# Mutating a nanobody against glutaredoxin

Target, glutaredoxin from Acidaminococcus: MPPLFFAEKETVMKSFTMFGSHVCPDTIAAMCILDKKGLSYTYKDITGTMIFLKEFLHLRDSREDFQAVKEGGYVGIPCFLFEDGSLTFSVEEAIVWSGKAK

Starting nanobody, numbered sequentially along its chain: QVQLQESGGGLVQPGGSLRLSCAASGLTDSIYVMGWFRQAPGKEREFVAMILLIADYTDYADSVKGRFTISRDNGKNTVYLQMDSLKPEDTAVYYCAAATFRGGSLFSEEGYDSWGQGTQVTVSS

All structures, and all verdicts on whether a mutation helps or harms binding, are computed rather than measured.

## The CDR loops and the target's helical face

Trial 1. True or false: relative to the starting design, the first parent, L52E+I54Y would favor binding.

Result: False; it is predicted to disfavor binding strongly. In CDR2, Leu52 rests on target Ile28, while Ile54 covers target Val23, Cys24, Pro25 and Ile28. The variant cannot be placed reliably. A charge or a bulky ring may suit this nonpolar patch poorly, but their effects are not separated.

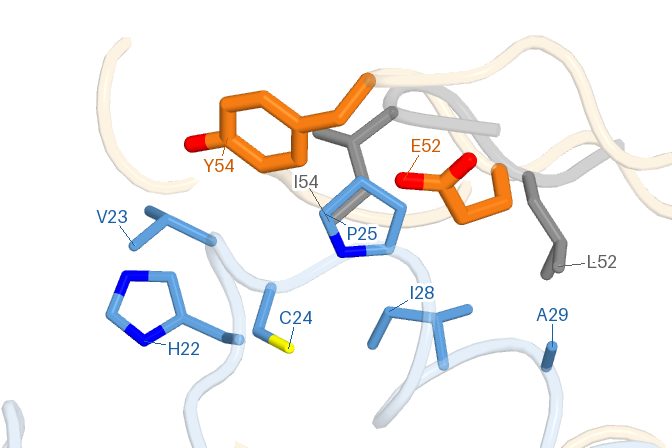
L52E+I54Y, with old side chains gray, new ones orange and target residues blue, including Val23, Pro25 and Ile28. Throughout, dashed lines are the polar contacts of just the one model drawn; the description keeps to bonds found in a majority of the models.

Trial 2. Would you estimate that Y57H+F107M improves, impairs or maintains binding?

Result: It likely impairs binding severely. The parent's Tyr57, in CDR2, touches target Cys32, and its Phe107, in CDR3, lies against target Cys32, Asp35 and Lys36. No dependable complex emerges with the smaller replacements, either of which might cover this helix less well.

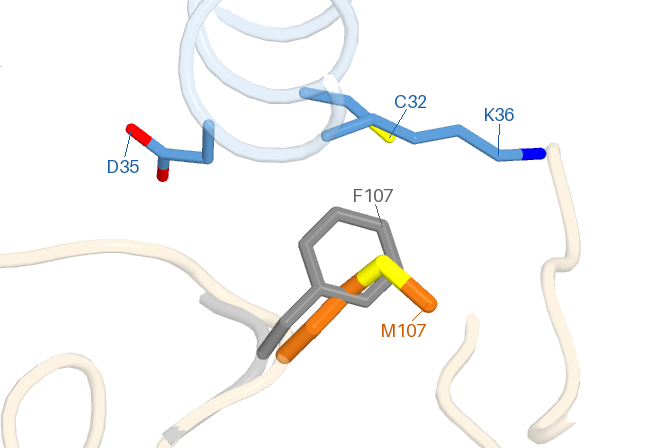
F107M, overlaid on the parent's pose, beside target Cys32, Asp35 and Lys36.

Trial 3. Does binding rise after F107L?

Result: No, predicted binding falls steeply. Leucine keeps the position hydrophobic, yet the nanobody's placement becomes uncertain. This suggests that spanning target Cys32, Asp35 and Lys36 takes the broad, flat shape of a ring.

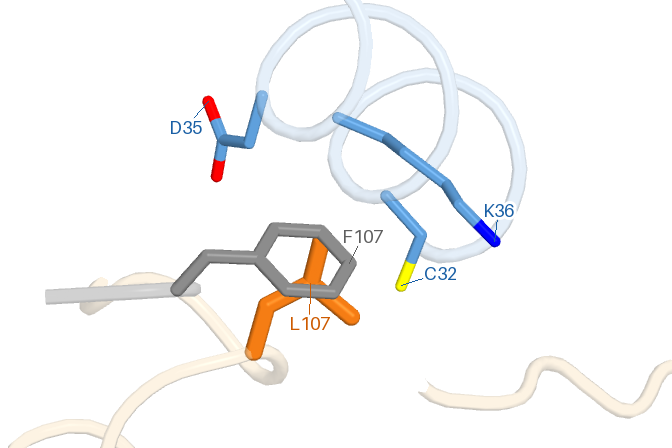
F107L beside target Cys32, Asp35 and Lys36.

Trial 4. How does Y32N fare compared with the parent?

Result: It fares far worse in the prediction. Tyr32 of CDR1 leans on target His22 and Ile28, and the variant has no clear docking position. Short, polar asparagine probably cannot replace the ring's packing surface.

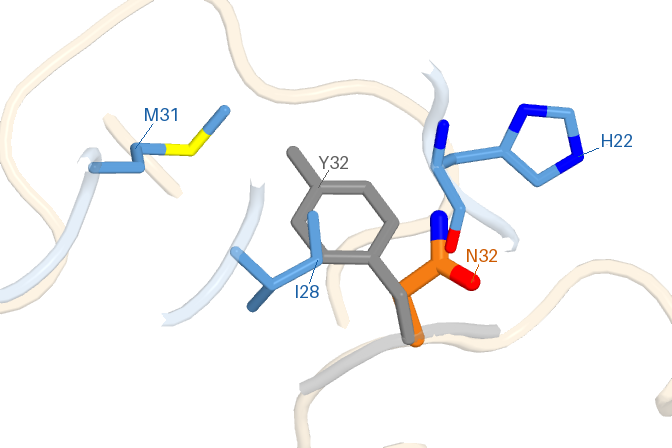
Y32N, overlaid on the parent's pose, near target His22, Ile28 and Met31.

Trial 5. Can you tell whether G104S improves or worsens binding?

Result: It greatly worsens predicted binding. Gly104 of CDR3 only grazes target Asp35, and the variant gives no trustworthy complex, so contacts do not explain the loss. Glycine may permit a loop shape that serine resists.

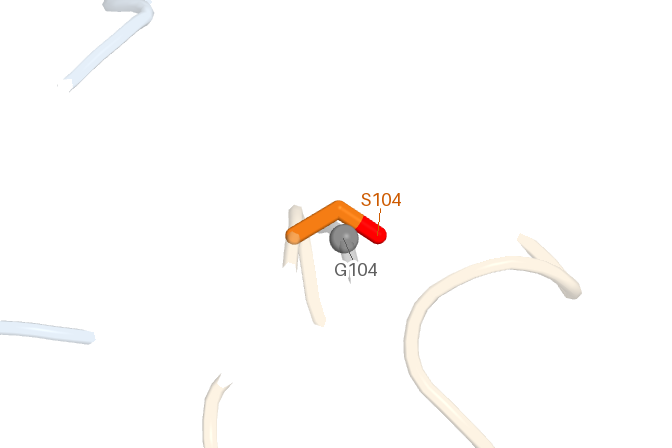
G104S, overlaid on the parent's pose, with no target residue near enough to draw.

Trial 6. True or false: relative to the parent, A55I would favor binding.

Result: True; predicted binding improves. Ala55 of CDR2 hardly reaches target Pro25, whereas isoleucine nestles against Pro25, Ile28 and Ala29 on the target helix. Covering this nonpolar surface plausibly explains the gain.

Elsewhere, binder Tyr57 gains a hydrogen bond to target Lys36, and framework Lys65 no longer sits near that like charge. Binder Met50 loses contact with target Cys32, as does binder Ile54 with target Ile28. The A55I variant becomes the parent.

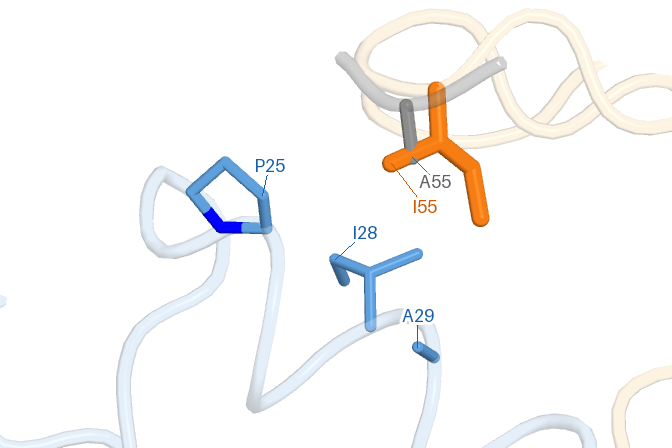
A55I beside target Pro25, Ile28 and Ala29.

## The patches around target Pro25 and Asp35

Trial 7. Is I54M+L106V likely to improve, impair or maintain binding?

Result: It is expected to impair binding greatly. In this parent, Ile54 meets target Val23 and Pro25. Leu106 of CDR3 touches target Met31 and Cys32, and its backbone hydrogen-bonds to target Asp35. Both replacements are hydrophobic, yet no convincing complex forms, so shape probably matters at one or both positions.

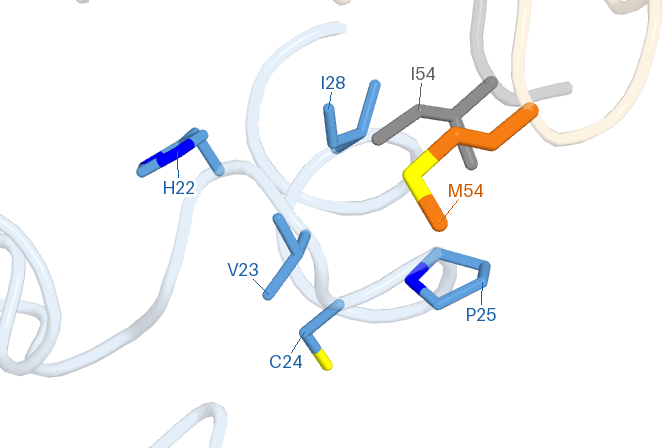
I54M near target Val23, Cys24 and Pro25.

Trial 8. Can you determine whether binding rises after F107Y?

Result: No, computed binding falls. Tyrosine lies against target Asp35 and Lys36 as phenylalanine does, but binder Tyr57 loses its hydrogen bond to that lysine. The ring seems to preserve packing, while the added hydroxyl may disturb its polar neighbors.

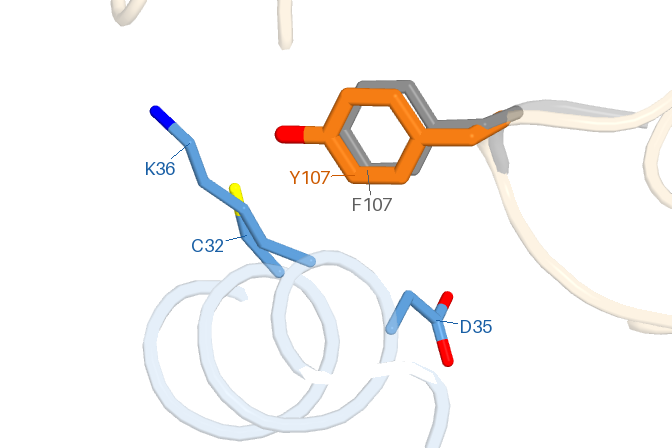
F107Y beside target Cys32, Asp35 and Lys36.

Trial 9. Briefly, how does R102N+L106K fare against the target?

Result: It is predicted to fare much worse than the parent. Arg102 of CDR3 stretches along target Met31, Tyr41 and Tyr43, forming a salt bridge with target Asp35 and a hydrogen bond to target Tyr41. The variant's contacts are uncertain. Asparagine gives up reach and charge, while lysine puts a charge where binder Leu106 meets target Met31 and Cys32. Either could be responsible.

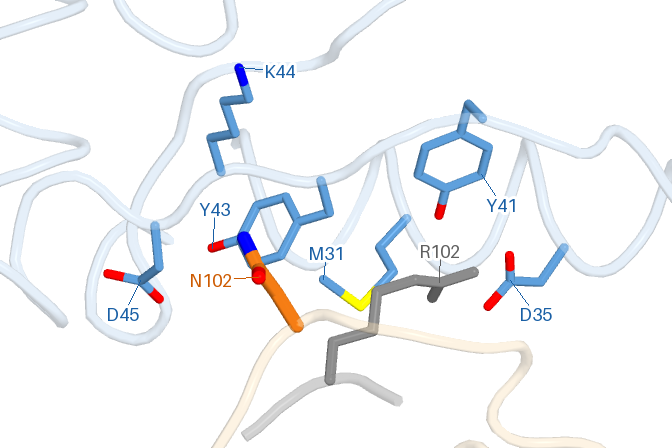
R102N, overlaid on the parent's pose, near target Met31, Asp35, Tyr41 and Tyr43.

Trial 10. Does I54W improve or worsen binding?

Result: It sharply worsens modelled binding. Binder Ile54 fits against target Val23 and Pro25, but the tryptophan variant finds no reliable fit. The site appears to prefer a compact, branched side chain to extra hydrophobic bulk.

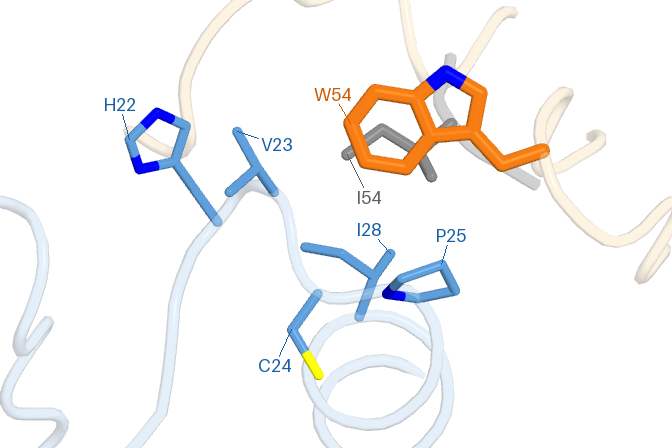
I54W near target Val23, Cys24 and Pro25.

Trial 11. True or false: relative to the parent, S105D would favor binding.

Result: False; it is expected to disfavor binding heavily. Ser105 of CDR3 sits against target Asp35. The variant's position is unresolved, but repulsion between neighboring carboxylates is a reasonable inference.

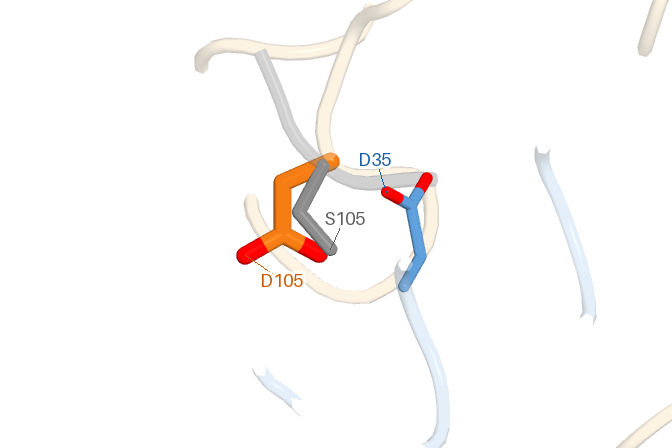
S105D, overlaid on the parent's pose, beside target Asp35.

Trial 12. Would you expect R102Y to improve, impair or maintain binding?

Result: It likely impairs binding greatly. No reliable complex is predicted. A ring could in principle replace arginine's packing against target Met31, Tyr41 and Tyr43, but neutral tyrosine cannot supply the salt bridge to target Asp35.

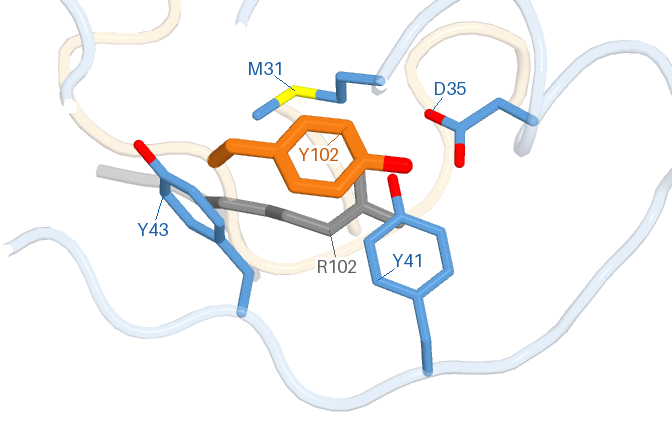
R102Y, overlaid on the parent's pose, near target Met31, Asp35, Tyr41 and Tyr43.

Trial 13. Does binding rise after R102S+F107N?

Result: No, predicted binding drops far below the parent's. Small polar residues replace both the arginine paired with target Asp35 and the ring covering target Asp35 and Lys36. The nanobody has no settled placement, and the loss cannot be apportioned between the mutations.

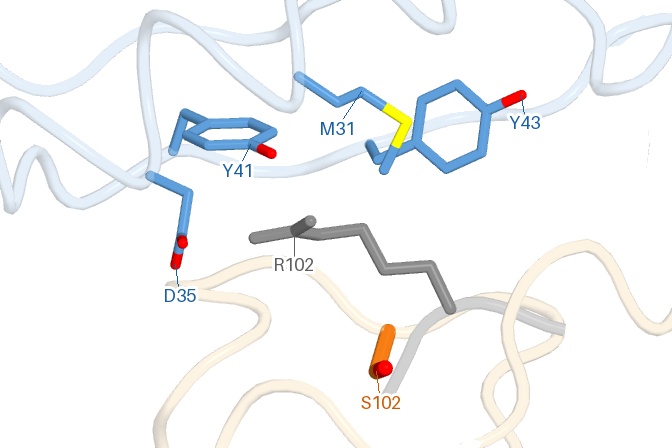
R102S near target Met31, Asp35, Tyr41 and Tyr43.

Trial 14. Could you describe how R102L fares compared with the parent?

Result: It fares far worse in the computation. Leucine is hydrophobic, like arginine's stem, but offers neither the salt bridge to target Asp35 nor the hydrogen bond to target Tyr41. No credible docking results, suggesting that nonpolar character alone is insufficient here.

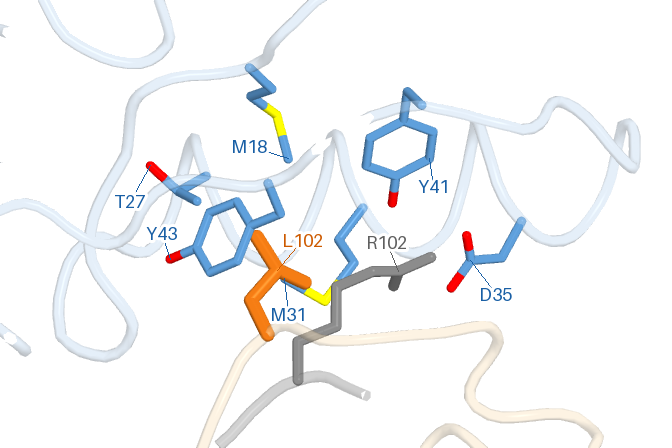
R102L, overlaid on the parent's pose, near target Met31, Asp35, Tyr41 and Tyr43.

## CDR2 and CDR3 around target Met31 and Cys32

Trial 15. Can you tell whether Y57G+D59E improves or worsens binding?

Result: It improves predicted binding. Binder Tyr57 touches target Cys32 and hydrogen-bonds to target Lys36, whereas glycine makes no lasting contact. Also in CDR2, Glu59 keeps aspartate's salt bridge with target Lys36 and now presses against that lysine and target Cys32. Binder Ile55 loses contact with target Ile28, and binder Leu106 with target Cys32.

Removing the ring may make room for the longer glutamate, although neither mutation is tested alone. Both join A55I in the new parent.

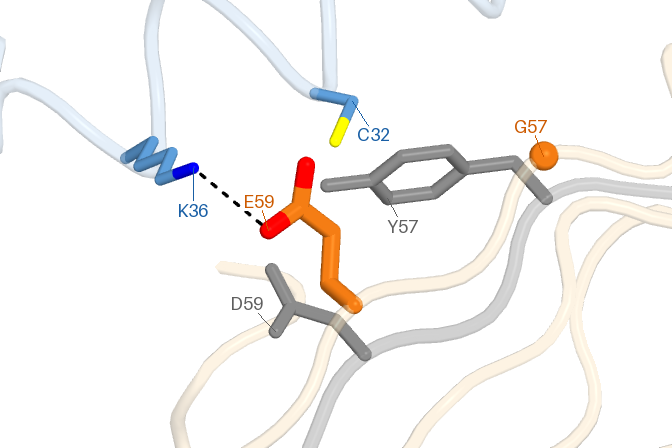
Y57G+D59E beside target Cys32 and Lys36.

Trial 16. True or false: relative to this parent, I54Y+L106T would favor binding.

Result: False; predicted binding is much weaker. Binder Ile54 rests on target Val23 and Pro25, and binder Leu106 on target Met31, with its backbone bonded to target Asp35. The variant cannot be positioned with confidence. Both replacements change shape and add a hydroxyl, so either may spoil a nonpolar fit.

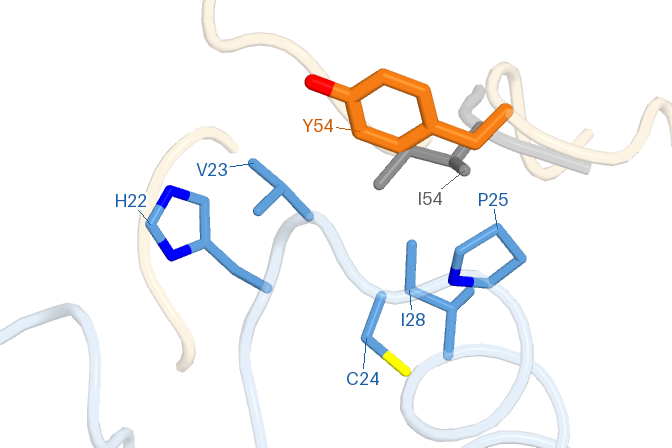
I54Y near target Val23, Cys24 and Pro25.

Trial 17. In the current parent, is R102Y likely to improve, impair or maintain binding?

Result: It is again predicted to impair binding severely. This time the new contacts are resolved. Like arginine, tyrosine lies against target Met31, Tyr41 and Tyr43 and hydrogen-bonds to target Tyr41. At target Asp35, however, packing and a hydrogen bond replace the salt bridge. Since every replacement tried here is neutral, the positive charge is probably what is missed.

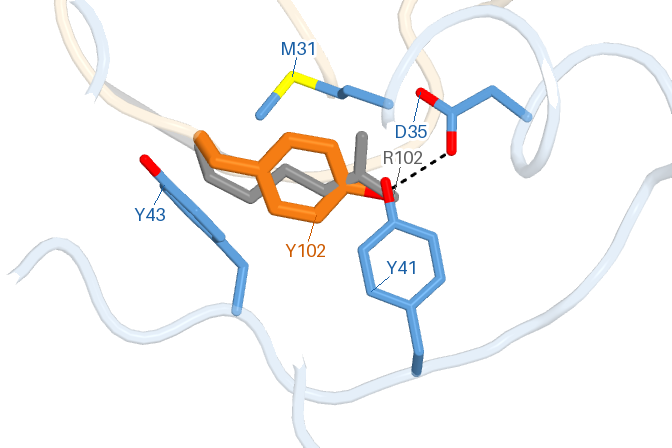
R102Y beside target Met31, Asp35, Tyr41 and Tyr43.

## The whole interface

The best design carries A55I+Y57G+D59E. It is predicted to bind far better than the starting nanobody, and its interface is modelled with confidence.

Final sequence: QVQLQESGGGLVQPGGSLRLSCAASGLTDSIYVMGWFRQAPGKEREFVAMILLIIDGTEYADSVKGRFTISRDNGKNTVYLQMDSLKPEDTAVYYCAAATFRGGSLFSEEGYDSWGQGTQVTVSS

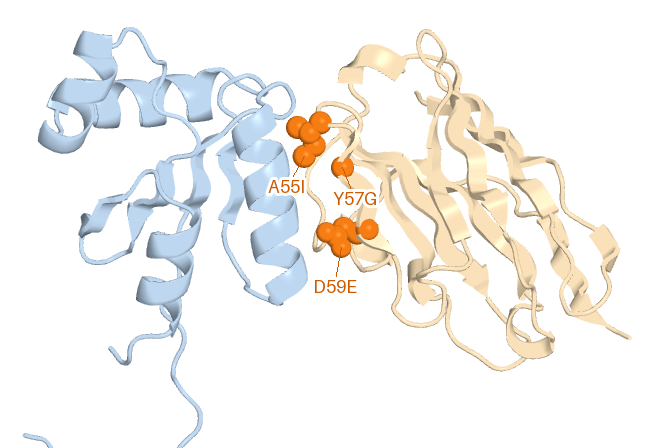
The final complex, with the target pale blue, the binder pale orange and the side chains changed by A55I+Y57G+D59E as orange spheres.

For the target's nonpolar patch of Val23, Pro25, Ile28 and Ala29, the predictions favor branched hydrophobic side chains in CDR2: Leu52, Ile54 and Ile55. Nearby, they favor the ring of binder Tyr32 over target His22, Ile28 and Met31.

Farther along the helix, they favor complementary charges on long side chains: binder Arg102 for target Asp35, and binder Glu59, accompanied by Gly57, for target Lys36. Binder Phe107 covers these charged target residues, while binder Leu106, never mutated alone, covers target Met31.

In the binder, the predictions argue against neutral residues at 102, an acid at 105, large rings at 54, serine in place of Gly104, losing the rings at 32 or 107, and even adding a hydroxyl to Phe107.